The target is a Cro/CI family transcriptional regulator from Cardiobacterium hominis.

Target sequence: MLKKDVVAYFGNLNRAQKAIGLRSSGSAYLWGDRVPERSAIRFDRITKGALHYSPADYVQLPNDPVPPEKPAEQSEA

Starting binder sequence: SAADREQRRRIADIRRLVERARREANGKLPPESEINNVDNRFVDAFKLVREAPISRRLVRELARLLREWMRLADRINREAARAAQ

Backbone model:
């Protein structure tokens, strides 16, 4: 689900963000081109599929977030 | 830095737009295209934050302006809906 498609559906980001209850955080303004998965699921539900959530859009690539060995070991001394 | 200087310019422009919209919201409602223009300026400014290391102070100011803008845009959208009745 692309952010541009959400804006086109709702008219502006403020309306879209309000529709899924994100009004206090402003997180829609921080999104990249793709709507976060949790928000995409919410948009699909409230639009009754007009904005379709596809799990295939959110398949993680094989780049595991390696736990950063730095924060636990560097900050303790 | 060049990124900090560019971000300061964007924040100053956004501040002027938000302040103008606040003053004019008492007189007449801006069109929805103007709301989208201001929204896009915030999106562009936050994109710069992601792509370049800039000061946390500038990021905090941008976030503060966004919260003010969202409250104003909510009011503008409500008043536009009532005027359409």
């Amino acid at each position: 689900m692309l952010k541009k498609d959400v804006v086109a559906y709702f008219g502006n980001l403020n309306r879209a963000q309000k529709a899924i209850g994100l009004r206090s955080s402003g997180s829609a303004y921080l999104w990249g081109d793709r709507v976060p998965e949790r928000s995409a699921i919410r948009f699909d539900r409230i639009t009754k599929g007009a904005l379709h959530y596809s799990p295939a859009d959110y398949v993680q690539l094989p780049n595991d977030p390696v736990p950063p060995e730095k924060p636990a070991e560097q900050s303790e001394a | 830095s060049a990124a900090d200087r560019e971000q300061r310019r964007r924040i100053a422009d956004i501040r002027r737009l938000v302040e103008r919209a606040r003053r004019e919201a008492n007189g007449k409602l801006p069109p929805e295209s103007e709301i989208n223009n201001v929204d896009n300026r915030f999106v562009d400014a936050f994109k710069l934050v992601r792509e370049a290391p800039i000061s946390r102070r500038l990021v905090r100011e941008l976030a503060r302006l966004l919260r003010e803008w969202m409250r104003l845009a909510d009011r503008i959208n409500r008043e536009a809906a009532r005027a359409a009745q």

Every structure and binding effect described here is predicted by computer, and none is a laboratory measurement.

Does changing the binder's aspartate 74 to serine make it a better binder? No, it is predicted to be about the same. In the starting design, our first reference, Asp74 sits on helix 3 and only grazes the target's Asn14 and Lys18. Serine forms a hydrogen bond to Asn14, as does the binder's nearby Asn77. The new bonds bring no clear gain, perhaps because water can serve these polar groups equally well, and the reference stays as it is.

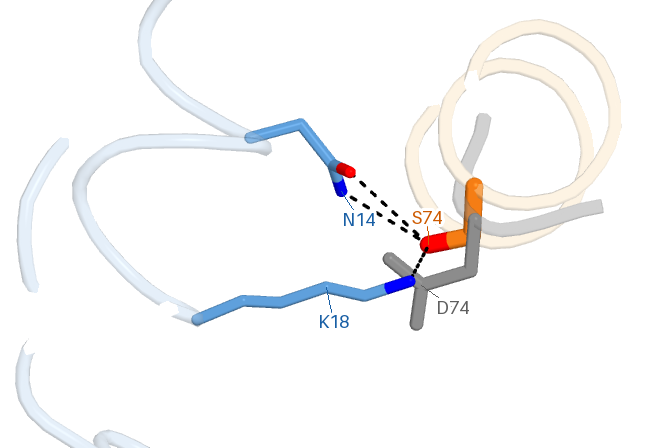
Aspartate 74 to serine, with the old side chain in gray, the new one in orange and the target's Asn14 and Lys18 in blue. Each close-up shows one of several predicted models, with close polar atoms joined by dashes; the discussion ignores those that don't recur across predictions.

Is binding lost with arginine 50 to lysine? No, it is predicted to be preserved. From helix 2, Arg50 hydrogen-bonds to the target's backbone at Leu30 and Trp31. Lysine keeps the bond to Leu30 and rests against that residue, but gives up the one to Trp31. One long, positive side chain seems about as useful as the other here, and the reference keeps arginine.

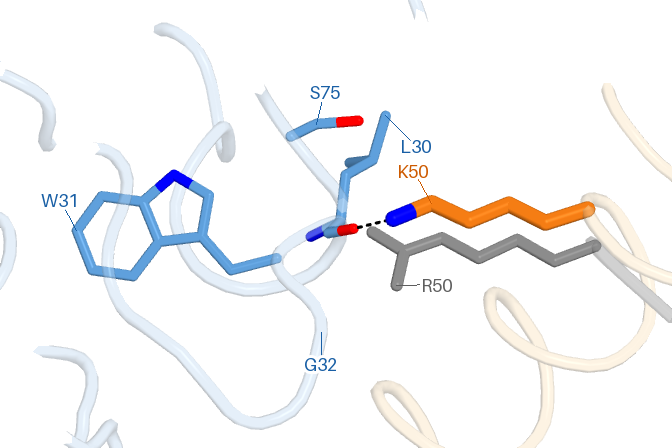
Arginine 50 to lysine, with the target's Leu30, Trp31 and Gly32.

Does the asparagine 77 to glutamate variant represent an improvement in binding? Yes, a large predicted improvement. Asn77, on helix 3, simply lies against the target's Arg15. Glutamate reaches farther and carries a negative charge, forming salt bridges with both Arg15 and Lys18. Pairing with these two positive residues, a turn apart on a target helix, is the likely source of the gain.

Contacts also shift along the binder's helix 2. Glu32 and Ile35 loosen their hold on the target's Asn12, while Asp39 moves against it. Asn36 trades packing on Asn12 for a hydrogen bond and settles against Gly11. The Glu77 design becomes the reference.

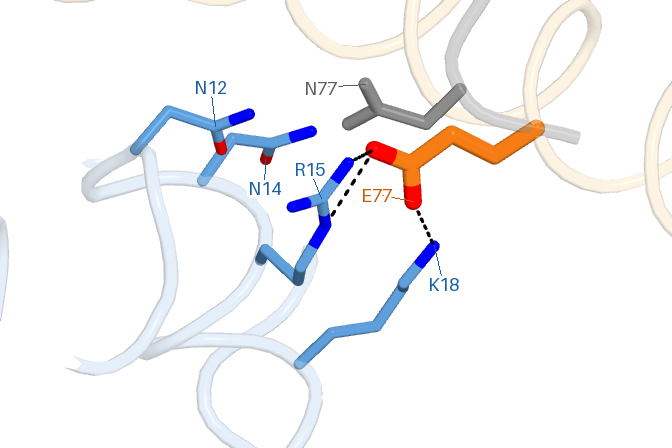
Asparagine 77 to glutamate, with the target's Asn12, Asn14, Arg15 and Lys18.

Does the binder grip more tightly than the reference with glutamate 32 to asparagine, asparagine 40 to arginine and leucine 66 to phenylalanine? No, predicted binding is far weaker. In the reference, Glu32 forms a salt bridge with the target's Arg15, Asn40 lies at the fringe near Val7 and Gly11, and Leu66 on helix 3 leans on Tyr29. The variant has no reliable bound structure, so its contacts are unknown. Losing the salt bridge or crowding Tyr29 could hurt, but the three changes cannot be separated.

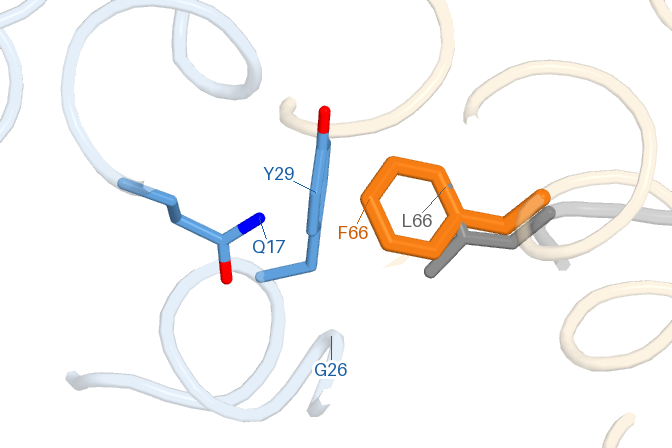
Leucine 66 to phenylalanine, overlaid on the reference pose near the target's Gln17, Gly26 and Tyr29.

Do glutamate 32 to glutamine, aspartate 39 to asparagine and arginine 50 to glutamate make a better binder? No, a much worse one is predicted. Asp39 is well connected in the reference: it hydrogen-bonds to the target's Tyr29 and to the backbone of Leu13 and Asn14. Asparagine has a similar shape but swaps an accepting oxygen for a donating nitrogen, which may spoil that network. The variant also removes the charge facing Arg15 and reverses the one beside the target's Gly32. With no trustworthy pose, the cause stays open.

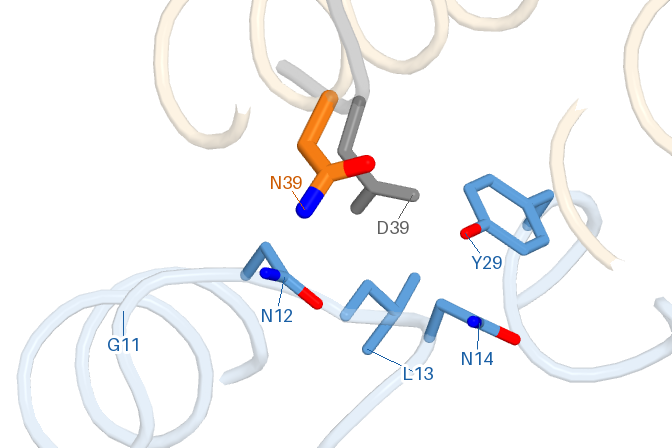
Aspartate 39 to asparagine, overlaid on the reference pose with the target's Asn12, Leu13, Asn14 and Tyr29.

Does binding suffer with glutamate 32 to arginine, aspartate 39 to leucine and asparagine 40 to glutamate? Yes, it is predicted to decline sharply, and the binder cannot be placed with confidence. Arginine would put a positive charge where Glu32 pairs with the target's Arg15, and leucine cannot make the side-chain hydrogen bonds of Asp39. Both are plausible liabilities, though the new acid at peripheral position 40 could contribute too.

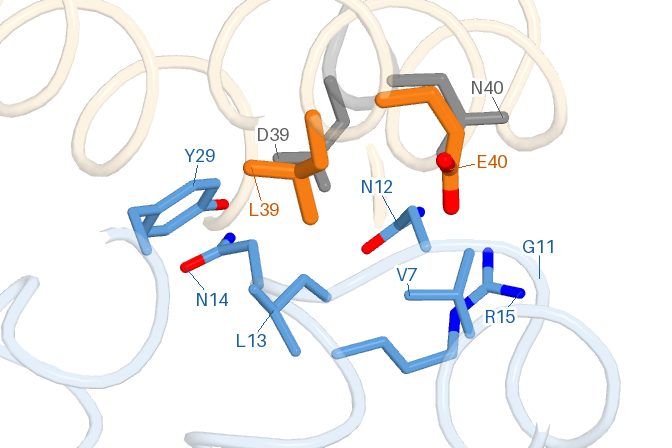
Aspartate 39 to leucine and asparagine 40 to glutamate, overlaid on the reference pose near the target's Val7, Gly11, Asn12 and Tyr29.

Is methionine 70 to aspartate an improvement? No, it is a large predicted regression. Met70 extends from helix 3 to lie against the target's Asn14 and Gly26. Glycine has no side chain, so a flexible, nonpolar partner can come close to the backbone there. The variant yields no dependable complex, probably because a short, charged aspartate cannot fill that space and is costly to shield from water.

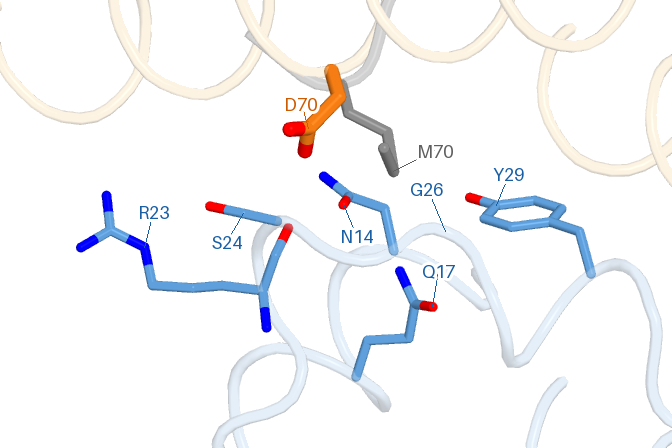
Methionine 70 to aspartate, overlaid on the reference pose with the target's Asn14, Ser24, Gly26 and Tyr29.

Does a variant with isoleucine 35 to tyrosine, asparagine 40 to tyrosine and leucine 66 to valine bind more tightly than the reference? No, its predicted binding is much weaker, with no clear docking position. Ile35 only brushes the target's Asn12, and Asn40 is similarly marginal, but that does not guarantee room for two aromatic rings. Valine, meanwhile, may be too short to reach Tyr29 as Leu66 does. Any of the three could be responsible.

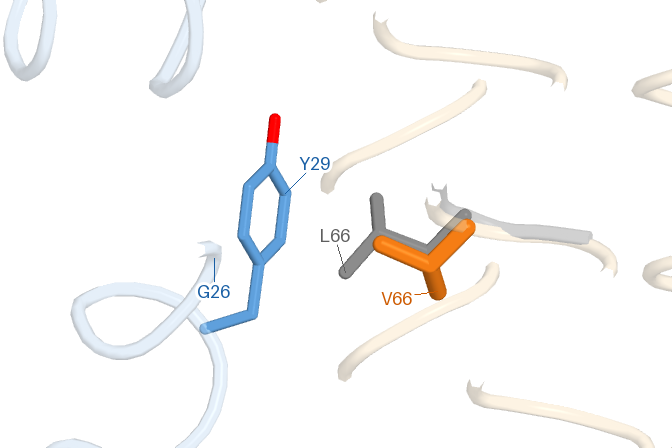
Leucine 66 to valine, overlaid on the reference pose beside the target's Gly26 and Tyr29.

Do asparagine 36 to tyrosine, aspartate 39 to glutamine and arginine 50 to tyrosine make the binder better? No, the prediction is far worse and offers no convincing pose. Asn36 fits against the target's loop at Gly11 and Asn12, where a ring might be too bulky. Glutamine lengthens and neutralizes the hydrogen-bonding side chain at 39, and the second tyrosine replaces the arginine touching the target's Gly32. Their individual effects are unresolved.

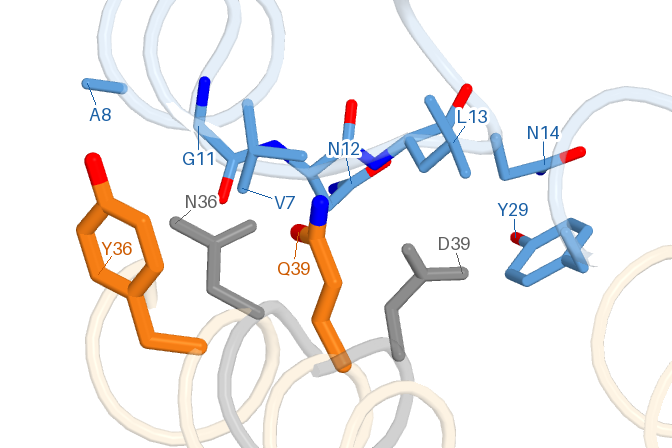
Asparagine 36 to tyrosine and aspartate 39 to glutamine, overlaid on the reference pose with the target's Gly11, Asn12, Leu13 and Tyr29.

Is binding lost with valine 43 to serine? Yes, predicted binding falls steeply. Val43, on helix 2, nestles against the target's Leu13 and Tyr29. In the variant's modelled complex, serine touches neither and makes only glancing contact with Lys3. This single change suggests that the patch needs a nonpolar side chain to cover it, a job a small hydroxyl-bearing residue does poorly.

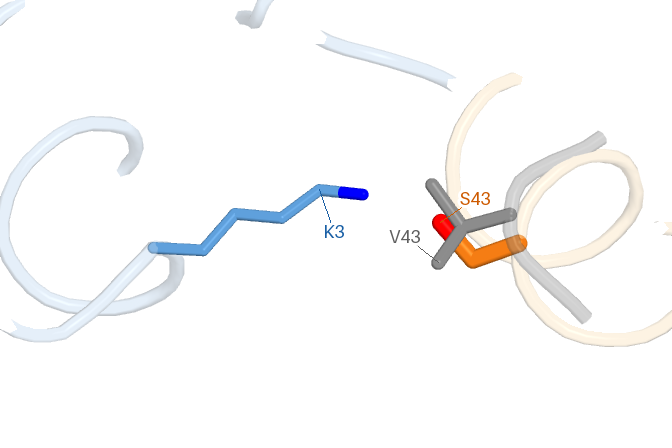
Valine 43 to serine near the target's Lys3, with the earlier binder overlaid on the new pose.

Do glutamate 32 to glutamine, valine 43 to isoleucine and phenylalanine 46 to tyrosine represent an improvement? Yes, the predicted binding improves. Gln32 replaces the salt bridge to the target's Arg15 with a hydrogen bond and packing. Ile43 keeps the contacts with Leu13 and Tyr29 while adding a carbon, and Tyr46, a turn along helix 2, keeps an aromatic ring against Tyr29 and Leu30. The binder's Arg50 regains a backbone hydrogen bond to Trp31, though it also comes close to the like-charged Lys3.

Fuller coverage of the nonpolar patch is a reasonable explanation, but the credit belongs to the set. Evidently position 32 can do without a charge in this setting. All three changes join Glu77 in the new reference.

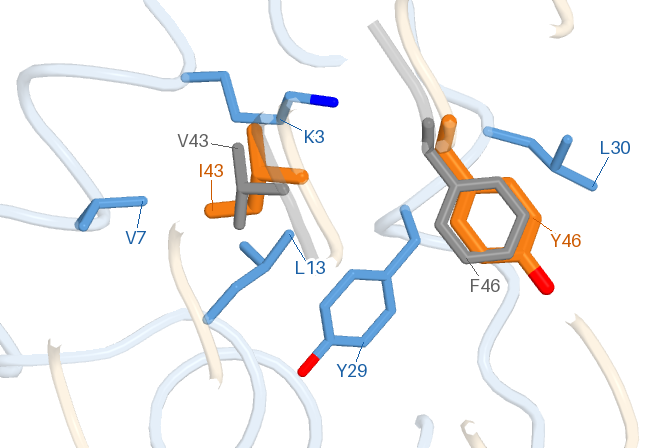
Valine 43 to isoleucine and phenylalanine 46 to tyrosine, with the target's Lys3, Leu13, Tyr29 and Leu30.

Does the isoleucine 43 to serine variant bind more tightly than this reference? No, it is predicted to bind far more weakly, and its placement is uncertain. The change removes the carbon atoms that meet the target's Leu13 and Tyr29. Serine has now fared badly in place of both valine and isoleucine, strengthening the case for nonpolar bulk here.

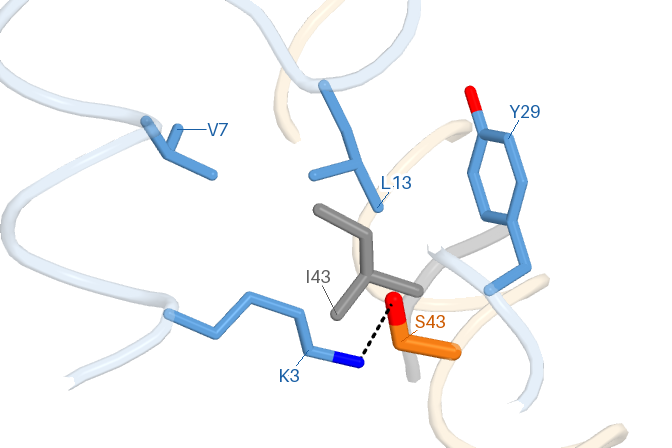
Isoleucine 43 to serine, with the target's Lys3, Val7, Leu13 and Tyr29.

Does aspartate 39 to valine make a better binder? No, a much worse one in the prediction, without a credible bound arrangement. In the current reference, Asp39 touches the target's Asn12, Leu13 and Tyr29, and hydrogen-bonds to Tyr29 and the Leu13 backbone. Valine is roughly the same size but can form neither bond, so it would probably leave the target's polar groups covered and unpartnered.

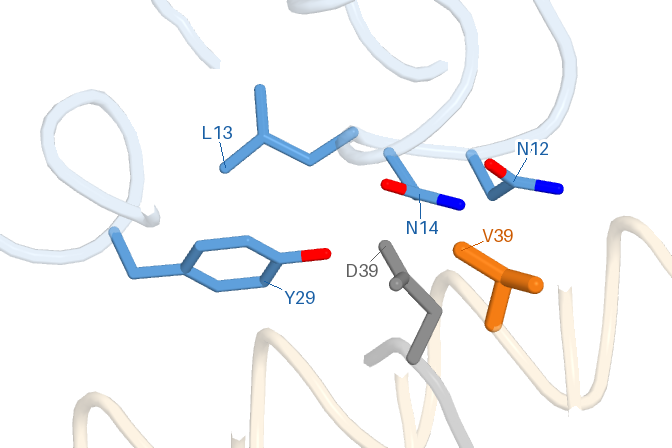
Aspartate 39 to valine, overlaid on the reference pose with the target's Asn12, Leu13, Asn14 and Tyr29.

Does binding drop with leucine 66 to arginine? Yes, heavily, according to the prediction, which finds no settled pose. Leu66 meets the target's Tyr29 from helix 3, while the binder's Phe42, Ile43 and Tyr46 meet it from helix 2. A long, charged arginine likely disrupts this nonpolar cradle around the ring.

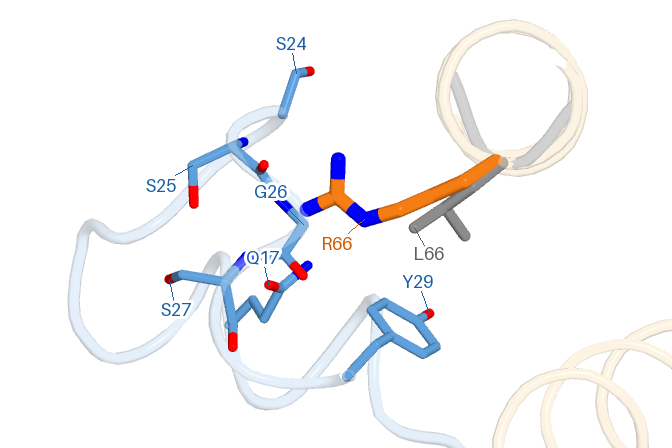
Leucine 66 to arginine, overlaid on the reference pose near the target's Gln17, Gly26 and Tyr29.

Is the combination of leucine 66 to asparagine, methionine 70 to proline and glutamate 77 to leucine an improvement? No, it is a major predicted regression. Asparagine makes the contact with the target's Tyr29 polar, proline removes the methionine over Gly26 and may kink helix 3, and leucine cannot form salt bridges with Arg15 and Lys18. No reliable structure emerges to show which matters most.

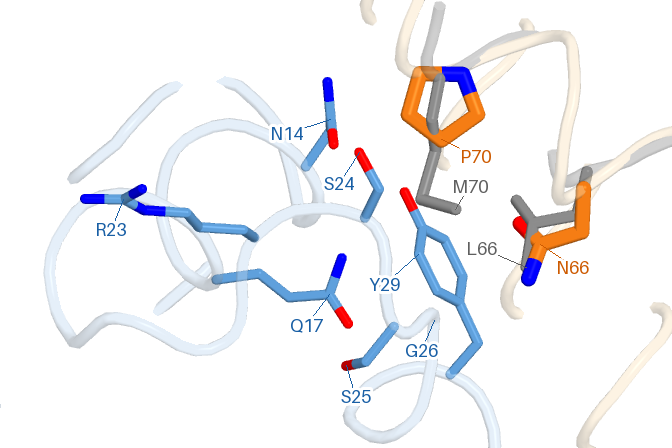
Leucine 66 to asparagine and methionine 70 to proline, overlaid on the reference pose with the target's Asn14, Gly26 and Tyr29.

Is binding tighter than the reference with aspartate 39 to glutamine, aspartate 74 to histidine and glutamate 77 to threonine? No, it is predicted to be far weaker, and the complex is poorly defined. By now Asp74 hydrogen-bonds to the target's Asn14 and shares Lys18 with Glu77 through a salt bridge of its own. The variant strips both acids from that positive patch and also alters the hydrogen-bond partner of Tyr29, so the loss may have several sources.

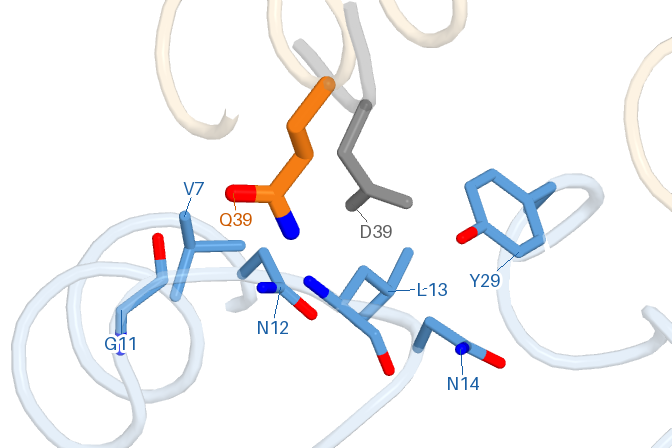
Aspartate 39 to glutamine, overlaid on the reference pose with the target's Asn12, Leu13, Asn14 and Tyr29.

Does aspartate 39 to isoleucine make this a better binder? No, it is predicted to be considerably worse, again with no secure pose. Isoleucine offers more nonpolar surface than valine to the target's Leu13 and Tyr29, yet it still cannot accept a hydrogen bond. Together, the two single changes suggest that packing cannot replace the polar contacts of Asp39.

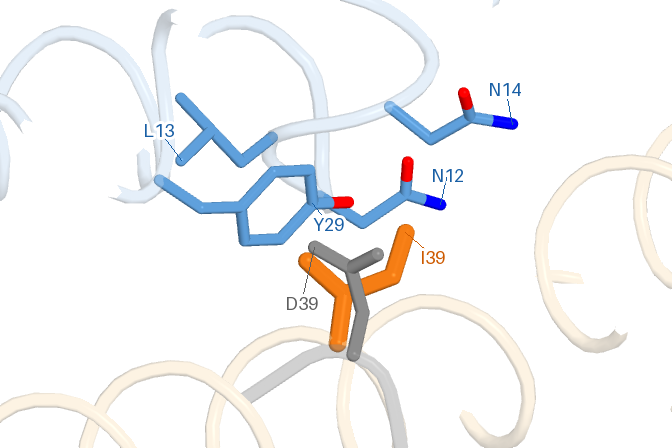
Aspartate 39 to isoleucine, overlaid on the reference pose with the target's Asn12, Leu13, Asn14 and Tyr29.

Is binding lost with glutamine 32 to tyrosine? Yes, the predicted decline is large. Gln32 lies along the target's Arg15 and hydrogen-bonds to it. Tyrosine can pair well with arginine in other settings, but here the model finds no firm placement for the binder. The rigid ring may not fit where the slimmer, flexible glutamate and glutamine do, though the contacts alone cannot confirm that.

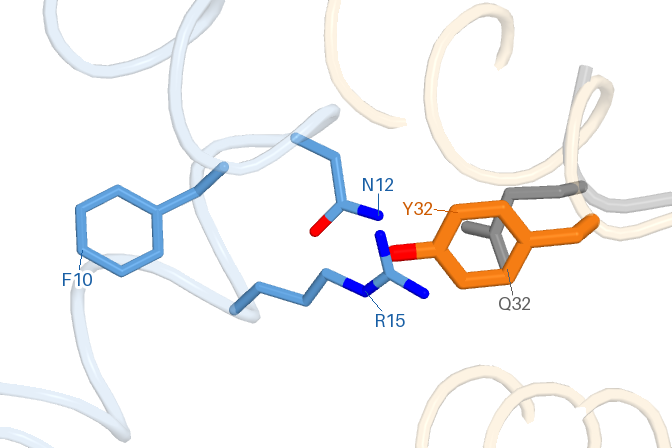
Glutamine 32 to tyrosine, overlaid on the reference pose with the target's Phe10, Asn12 and Arg15.

Do asparagine 36 to glutamate, tyrosine 46 to phenylalanine and methionine 70 to glutamate represent an improvement? No, they give a severe predicted regression and no dependable pose. Phenylalanine at 46 already sat against the target's Tyr29 and Leu30 in earlier references, so suspicion falls more on the acids. Glutamate cannot donate a hydrogen bond to the Gly11 backbone as Asn36 can, and at 70 it puts a charge where methionine covers Asn14 and Gly26. Neither is isolated here.

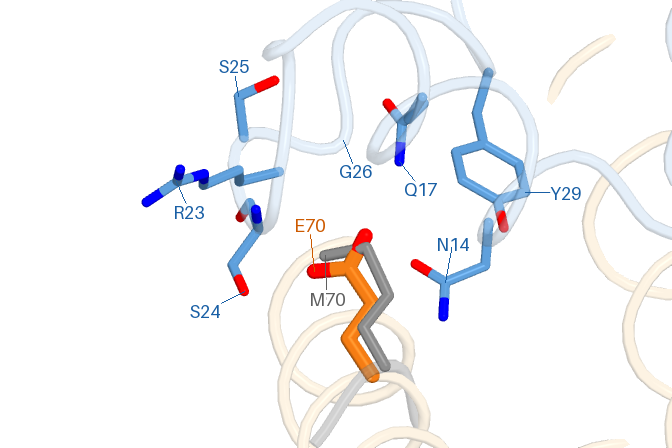
Methionine 70 to glutamate, overlaid on the reference pose with the target's Asn14, Ser24, Gly26 and Tyr29.

The best design overall carries asparagine 77 to glutamate, glutamate 32 to glutamine, valine 43 to isoleucine and phenylalanine 46 to tyrosine. It is predicted to bind far better than the starting design, with a confidently modelled interface.

Final binder sequence: SAADREQRRRIADIRRLVERARREANGKLPPQSEINNVDNRFIDAYKLVREAPISRRLVRELARLLREWMRLADRIEREAARAAQ

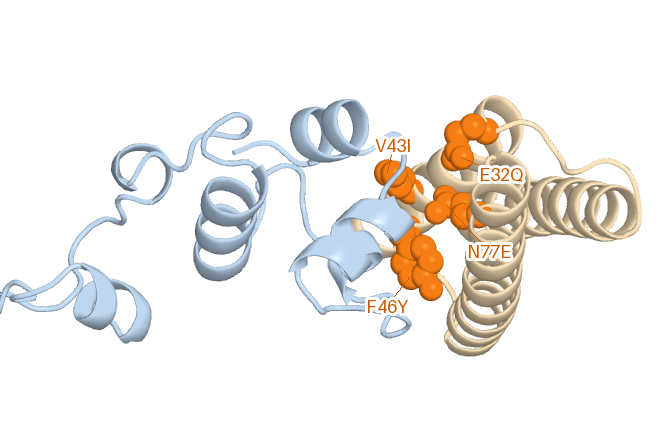
The final complex, with the target in pale blue, the binder in pale orange and the side chains that differ from the start as orange spheres.

The predictions favor a binder that surrounds the target's Tyr29 and covers neighboring Leu13 and Leu30. That means aromatic rings at binder positions 42 and 46, isoleucine or valine at 43, and leucine at 66, with methionine at 70 over Asn14 and Gly26. Within this largely nonpolar surface they favor aspartate at 39, hydrogen-bonded to Tyr29 and the target's backbone.

Toward the target's Arg15 and Lys18, they favor negative charge, above all glutamate at 77, supported by aspartate at 74. Glutamine or glutamate at 32 meets Arg15 from helix 2, asparagine at 36 fits the Gly11 and Asn12 loop, and arginine at 50 reaches the backbone near Trp31, where lysine did about as well in the starting design.

The clearest things to avoid, each predicted to be costly on its own, are serine at 43, valine or isoleucine at 39, arginine at 66, aspartate at 70 and tyrosine at 32.